User: A lysine on an exposed loop stands out in this site on the glycine cleavage system H protein from Metamycoplasmataceae. The binder is an antibody Fv.

Target: MKKFANYLIVEKENNDYIVSMSPELQDDIGSVWYLKLHEEKSDVSAGEVIIDLEASKTIASIKVPLSGKIIEWNKEAVETPKDLSSASRDKNWLVKMTNVDPKEFENLEDY

Starting design: VH: QVQLVQSGAEVKKPGSSVKVSCKASGGTFSDLNIHWVRQAPGQGLEWMGGILLFLGSIDYNQRFKGRVTITADESTSTAYMELSSLRSEDTAVYYCARNAGRGEEGSTMAYWGQGTLVTVSS VL: DIVMTQTPLSLSVTPGQPASISCRSSQSLEEDPIPGQLHWYLQKPGQSPQLLIYFVSKRASGVPDRFSGSGSGTDFTLKISRVEAEDVGVYYCMQDFQLPFTFGQGTKLEIK

Computed backbone of the complex, before any changes:
Amino acid sequence: MKKFANYLIVEKENNDYIVSMSPELQDDIGSVWYLKLHEEKSDVSAGEVIIDLEASKTIASIKVPLSGKIIEWNKEAVETPKDLSSASRDKNWLVKMTNVDPKEFENLEDY
Amino acid sequence: QVQLVQSGAEVKKPGSSVKVSCKASGGTFSDLNIHWVRQAPGQGLEWMGGILLFLGSIDYNQRFKGRVTITADESTSTAYMELSSLRSEDTAVYYCARNAGRGEEGSTMAYWGQGTLVTVSS
Amino acid sequence: DIVMTQTPLSLSVTPGQPASISCRSSQSLEEDPIPGQLHWYLQKPGQSPQLLIYFVSKRASGVPDRFSGSGSGTDFTLKISRVEAEDVGVYYCMQDFQLPFTFGQGTKLEIK
């Protein structure tokens, strides 16, 4: 089940939630050349900025779509920012979250 | 029906500011990216800046050196462009334009408003 | 800034004859997997610009099939297979590959 929020795709995998770039976001921002992960954040509320992107068509702040705990960051994208322009989720994922209220996820727009 | 309707023509003195409105109808305003383009008499098109409403970002053409301010009011589905410190060289038709829509293929500037003539007379 | 150069700047065409407009960019407008970010507009006399072609070769809704676009990298072409009186105006290429977005100087098409 794929959900859409804050221009991002959210997928549930087991008890965890994977947040990834969407094609819509990729189209609006163009090629990503720099990102900053706000790795000091762990427990977050929906709407908090977690990543800043600099891309060919704009500079953007990525807001987390769900409240919960960030347990993994795509740190490889910091070294290779163009991974975020890929169609492959193996490359364009952003964060993995846990402690998410399932009702909050279920209320997101279907993708 | 997709439509962008702009405010009417204005005559301004040098040194003043102008604020042009662009009201969007048809679809969801917060899904839109709104861009501003100007055209001096007999001249080509020049991109001024844009606001990406769903993403929440604003970008400006640095050629204007901070004289342009782009804002939007979701409650009225209206975008605004304000140009300050007007000079005679700013006499132009000012257009707003929008993307095709969220998830739709197309140019960043797929649909255009009717244009607003701003005349700066010394 | 990406410089967009159109040729010719002016065209006078007999109705029913073909027309061709070239647009060249100072750098590539495509980067895998990003398709060519080159678009064509027509501004008819007294009107706003209207989108004709997006992503190099795709016709916008309602645009007749006598309009076609082609090209790659830095070189792009708009063709009109049979010019009609309603095609009069100024044609612009535009890139939204990177900021600032830029237009070509325009090509004025007139009927002989």
């Amino acid at each position: 089940m794929k959900k859409f929020a804050n221009y991002l795709i959210v997928e549930k995998e087991n008890n965890d939630y994977i947040v990834s770039m969407s094609p819509e976001l990729q189209d609006d921002i163009g090629s990503v050349w720099y990102l900053k992960l706000h790795e000091e954040k762990s427990d977050v509320s929906a709407g908090e900025v977690i990543i800043d992107l600099e891309a060919s068509k704009t500079i953007a702040s990525i807001k987390v779509p769900l409240s919960g705990k960030i347990i993994e960051w795509n740190k490889e994208a910091v070294e290779t920012p163009k991974d975020l322009s890929s169609a492959s989720r193996d490359k364009n994922w952003l964060v993995k979250m846990t402690n998410v209220d399932p009702k909050e996820f279920e209320n997101l727009e279907d993708y | 029906q997709v439509q962008l309707v702009q405010s009417g023509a204005e005559v301004k003195k040098p040194g003043s500011s102008v604020k042009v409105s662009c009201k969007a109808s048809g679809g969801t305003f917060s899904d839109l990216n709104i861009h501003w383009v100007r055209q001096a008499p007999g001249q080509g098109l020049e991109w001024m800046g844009g606001i990406l409403l769903f993403l929440g970002s604003i970008d400006y053409n640095q050629r204007f050196k901070g004289r342009v301010t782009i804002t939007a009011d979701e409650s009225t589905s209206t975008a605004y462009m304000e140009l300050s410190s007007l000079r005679s060289e700013d006499t132009a038709v000012y257009y707003c334009a929008r993307n095709a829509g969220r998830g739709e293929e197309g140019s960043t500037m797929a649909y255009w408003g009717q244009g607003t003539l701003v005349t700066v007379s010394s | 800034d990406i410089v967009m150069t159109q040729t010719p700047l002016s065209l006078s065409v007999t109705p029913g004859q073909p027309a061709s407009i070239s647009c060249r960019s100072s750098q590539s407008l495509e980067e895998d997997p990003i398709p060519g970010q080159l678009h064509w507009y027509l501004q008819k006399p007294g009107q706003s610009p209207q989108l004709l072609i997006y992503f190099v070769s795709k016709r916008a809704s309602g645009v007749p099939d006598r309009f076609s676009g082609s090209g790659s990298g830095t070189d792009f072409t708009l063709k009109i297979s049979r010019v009609e009186a309603e095609d009069v105006g100024v044609y612009y290429c535009m890139q939204d590959f990177q900021l600032p977005f830029t237009f070509g100087q325009g090509t004025k098409l007139e009927i002989k």

How does the antibody meet it?

Reply: The light chain surrounds that lysine, target K57, while the heavy chain reaches target T58, D28, F4 and Y7. Numbering runs sequentially along each chain. Every structure here is computed, and every verdict on binding comes from a prediction of the interface, not a measurement. Each trial is compared with the template, the best design so far.

User: What does light D32E do in CDR-L1?

Reply: It ranks about level with the template. Neither acid makes a lasting contact with the target.

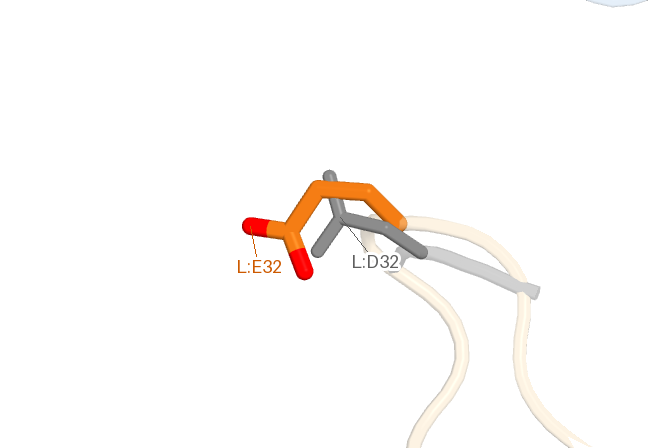
Light D32E, with the old side chain gray, the new one orange and no target residue (otherwise blue) near enough to draw. Only one of the repeated predictions is pictured each time, with dashes for its possible hydrogen bonds; the text counts only contacts that most of the models share.

User: And heavy R102S, in CDR-H3?

Reply: That swap is predicted to diminish binding greatly. Arginine lies against target F4 and Y7 and forms a salt bridge with E109. Serine, short and uncharged, only grazes target E24, and light Q98 also loses target S56.

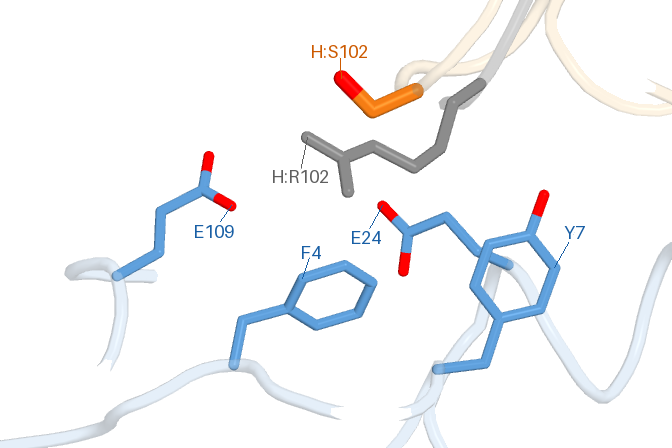
Heavy R102S beside target F4, Y7, E24 and E109.

User: How about light P33Y, in CDR-L1?

Reply: It ranks higher and becomes the template. Proline just brushes target S85, whereas tyrosine rests against K82, D83, S85 and S86 and hydrogen-bonds to D83. That broader coverage apparently outweighs heavy L55 losing touch with target L25.

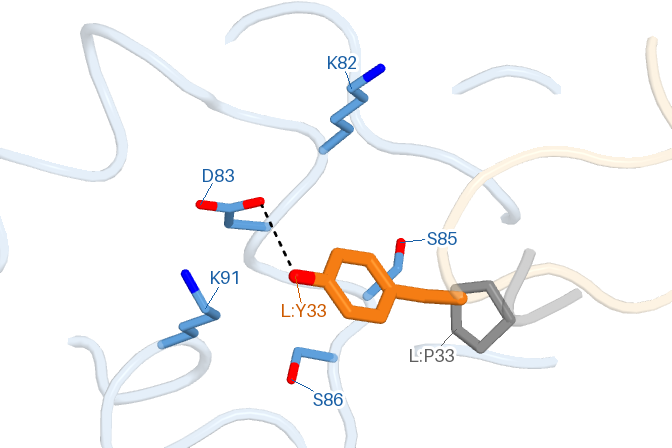
Light P33Y with target K82, D83, S85, S86 and K91.

User: What about light E31D, nearby?

Reply: Predicted binding hardly changes. The template's glutamate hydrogen-bonds to target S31, which the shorter aspartate scarcely reaches, so that bond seems dispensable. Glutamate stays.

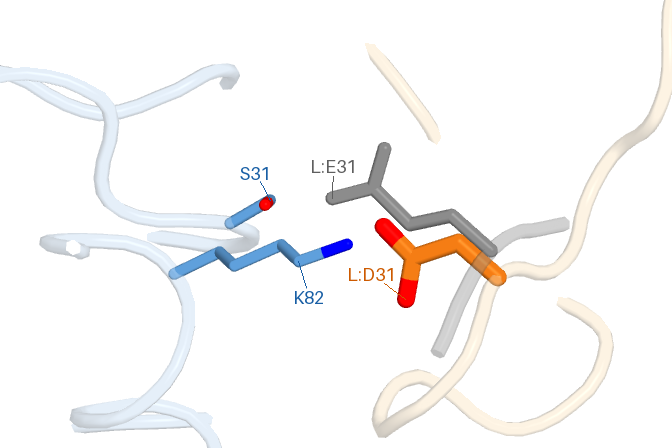
Light E31D near target S31 and K82.

User: How does light Y33N fare?

Reply: It is predicted to destabilize the complex. Asparagine bonds to the backbone of target S85 and touches S86 and A87, but gives up tyrosine's contacts with K82 and D83.

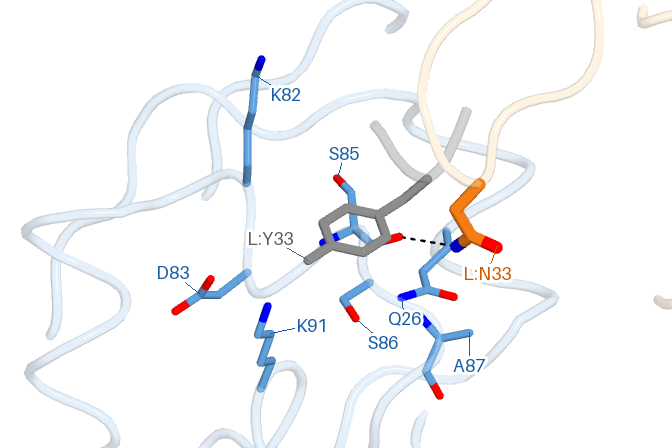
Light Y33N among target residues including K82, D83, S85, S86 and A87.

User: And heavy S57T, in CDR-H2?

Reply: The ranking holds steady, and serine stays. Both hydroxyl-bearing residues hydrogen-bond to target T58, and the extra methyl adds no evident contact.

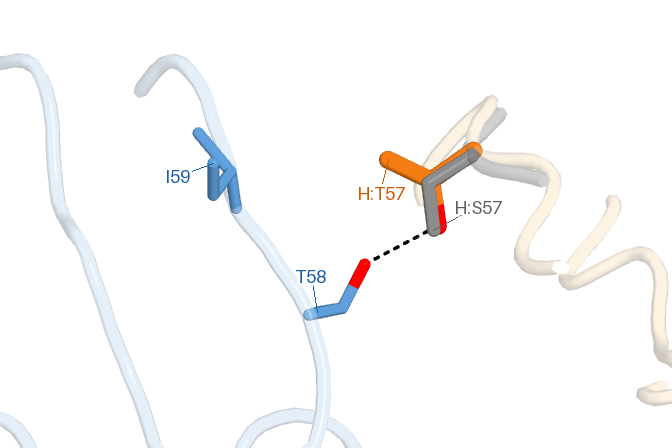
Heavy S57T next to target T58 and I59.

User: What happens with light Y33S?

Reply: This trial ranks lower. Of the target patch that tyrosine covers, little serine keeps only S86, and the hydrogen bond to D83 disappears.

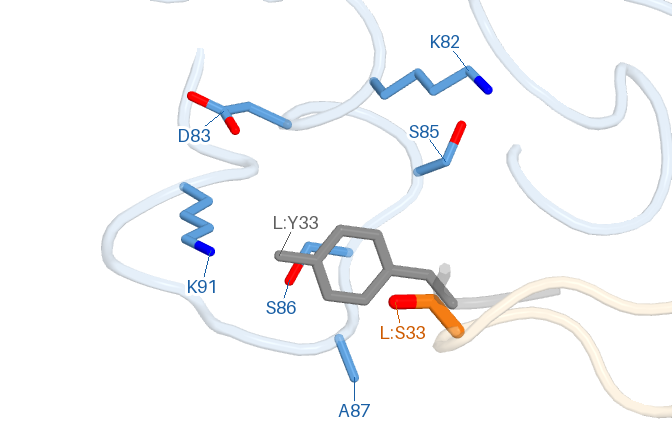
Light Y33S facing target K82, D83, S85, S86, A87 and K91.

User: And light Y33Q?

Reply: Glutamine ranks far lower. It trades tyrosine's contacts for a hydrogen bond to the backbone of target A87. A polar group alone seems a poor substitute for the ring, though the contacts don't explain why glutamine suffers more than asparagine or serine.

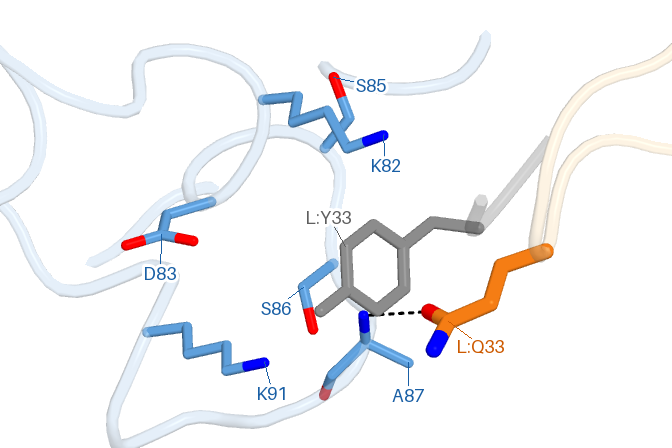
Light Y33Q with target K82, D83, S85, S86, A87 and K91.

User: What does heavy D59M do in CDR-H2?

Reply: It is predicted to diminish binding. Aspartate sits against target T58 and hydrogen-bonds to it, while methionine merely skims K57. The backbone bond between light L99 and target S56 goes too.

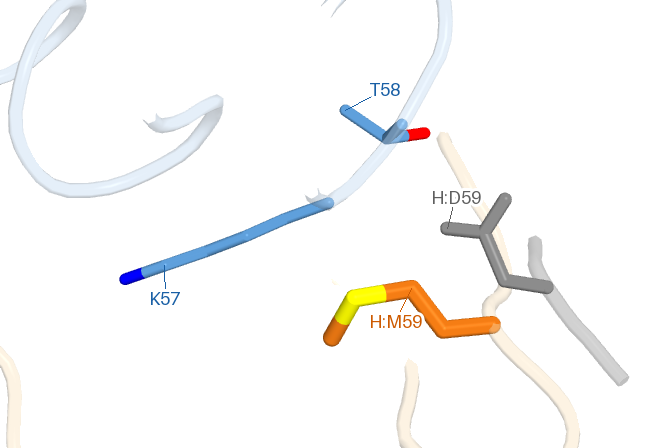
Heavy D59M beside target K57 and T58.

User: How about light F97Q, in CDR-L3?

Reply: It ranks lower. The backbone hydrogen bond to target S56 survives, and light I34 even gains contact with target G30 and S85, so the contacts leave the drop unexplained. Perhaps the ring supports the loop's shape.

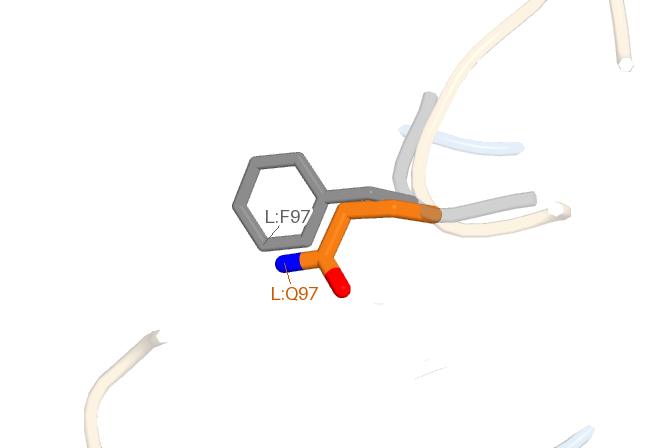
Light F97Q, with no target residue close enough to show.

User: What about heavy D59S?

Reply: The complex is predicted to be about as stable, and aspartate stays. Serine loses the bond to target T58 and only brushes it and K57, while light D32 gains a salt bridge with target K82. Methionine's penalty may therefore reflect its bulk or the lost light L99 bond more than the missing acid.

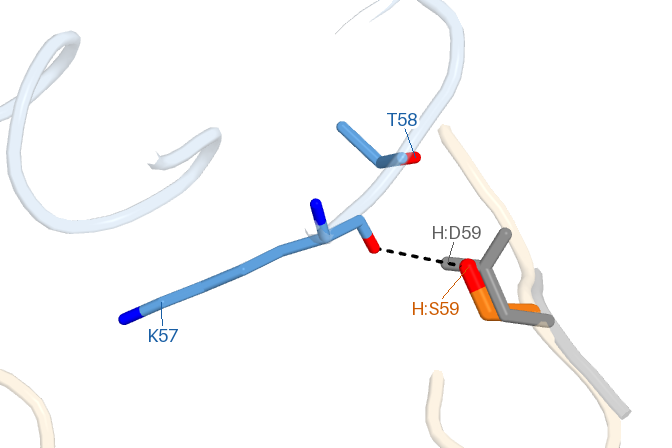
Heavy D59S near target K57 and T58.

User: And heavy R102K?

Reply: Lysine is predicted to destabilize the complex. Like the template's arginine, it lies against target F4, Y7 and E24 and pairs with E109, and light D32 gains a bridge to target K82. These contacts offer no explanation, but arginine's flat guanidinium may suit the aromatic rings better.

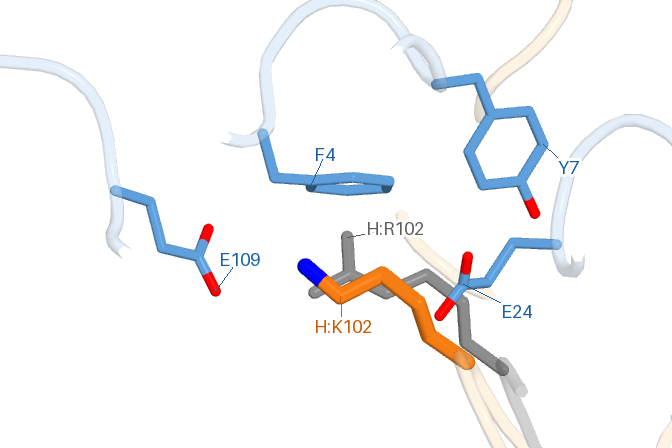
Heavy R102K with target F4, Y7, E24 and E109.

User: What comes of heavy L52I/light I34R together?

Reply: The pair is predicted to boost binding and is carried into the template. In CDR-H2, isoleucine keeps leucine's contacts with target D28 and T58. In CDR-L1, arginine retains target S31, adds G30 and hydrogen-bonds to S56, despite nearing the like charge of K57. Light D96 also settles against target K57, and heavy L55 exchanges target A60 for L25. Neither swap is tried alone, so the credit can't be divided.

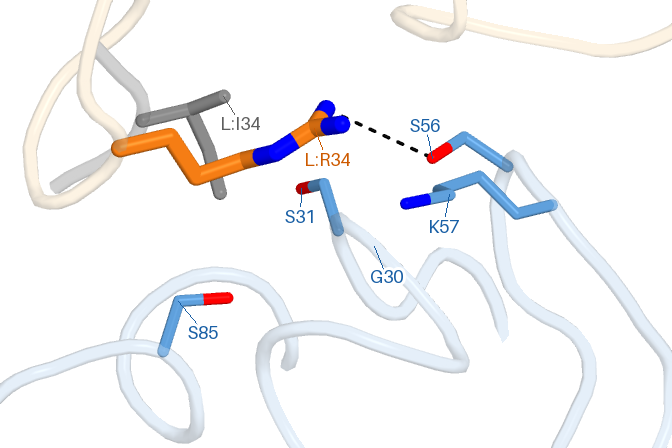
Light I34R among target G30, S31, S56, K57 and S85.

User: And light D96Q/F101Y, in CDR-L3?

Reply: Together they rank far lower. The aspartate's salt bridge with target K57 gives way to a backbone hydrogen bond, while tyrosine touches K57 as phenylalanine does. Light R34 and L99 lose their bonds to target S56. New contacts from heavy S107 to target D27 and light D32 to target K82 don't compensate. Removing the lysine's counter-charge is a plausible cause, but this trial doesn't isolate it.

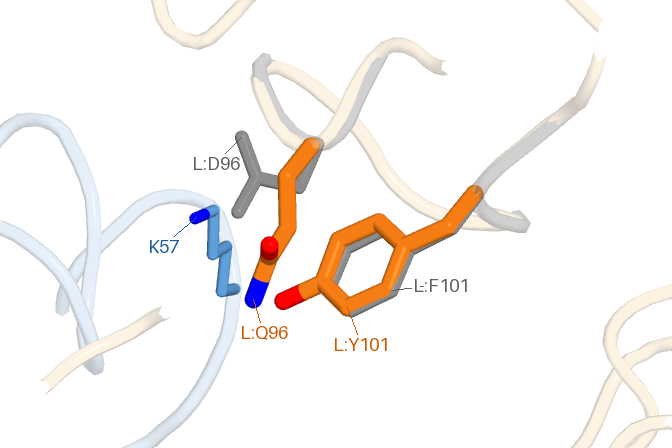
Light D96Q/F101Y around target K57, with the old binder laid onto the new pose.

User: What does heavy F54H do in CDR-H2?

Reply: It is predicted to stabilize the complex, and the template takes it up. Phenylalanine leans on target F4, N6 and Y7; histidine keeps Y7 and hydrogen-bonds to D28. Heavy D31 gains a bond to target Y7, heavy S107 meets target D27, and heavy L55 shifts from target Y7 to A60. A polar ring probably suits this border between aromatic and acidic residues.

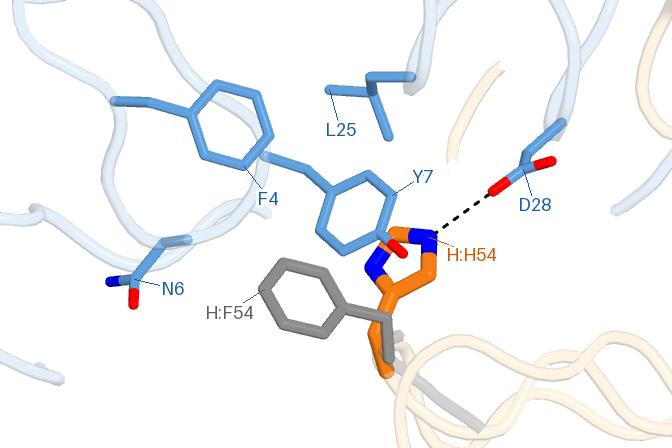
Heavy F54H with target F4, N6, Y7, L25 and D28.

User: How about light F101W?

Reply: It ranks about the same, so phenylalanine stays. Tryptophan makes only faint contact with target K57, and light R34 loses its bond to target S56. A bond from light Q37 to target K57 and contact between light R34 and target S85 may offset that.

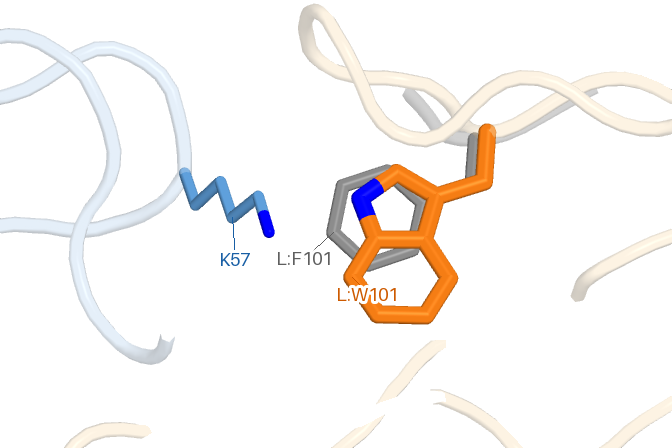
Light F101W beside target K57.

User: And light L99I, in the same loop?

Reply: Predicted binding is essentially unchanged, and leucine stays. Either residue touches target K57 and bonds backbone to backbone with S56. Light Q98 gains contact with target S56, to no clear benefit.

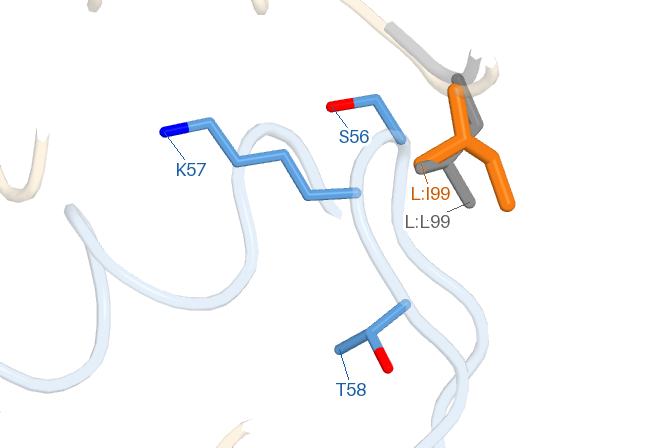
Light L99I near target S56, K57 and T58.

User: Which design comes out best overall?

Reply: The one carrying heavy L52I/F54H and light P33Y/I34R. It ranks far higher than the start, and its interface is predicted with confidence.

Final design: VH: QVQLVQSGAEVKKPGSSVKVSCKASGGTFSDLNIHWVRQAPGQGLEWMGGIILHLGSIDYNQRFKGRVTITADESTSTAYMELSSLRSEDTAVYYCARNAGRGEEGSTMAYWGQGTLVTVSS VL: DIVMTQTPLSLSVTPGQPASISCRSSQSLEEDYRPGQLHWYLQKPGQSPQLLIYFVSKRASGVPDRFSGSGSGTDFTLKISRVEAEDVGVYYCMQDFQLPFTFGQGTKLEIK

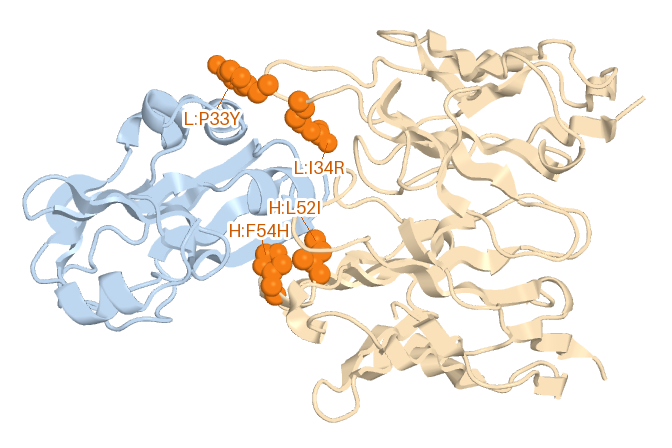
The final complex, with the target pale blue, the binder pale orange and side chains changed from the start as orange spheres.

User: So what does this target want from a binder?

Reply: On the heavy chain, the predictions favor arginine at 102, against target F4, Y7 and E109, and histidine at 54, between target Y7 and D28. On the light chain, they favor tyrosine at 33, spread over target K82, D83, S85 and S86, and phenylalanine at 97. Heavy I52 and light R34 are favored as a pair, as is keeping acidic light D96 with aromatic light F101 around target K57.

Conservative swaps at light 31, 32 and 99 or heavy 57 make little predicted difference, as does serine at heavy 59 or tryptophan at light 101. The predictions argue against smaller polar residues at light 33, serine or even lysine at heavy 102, methionine at heavy 59, glutamine at light 97, and light D96Q/F101Y together.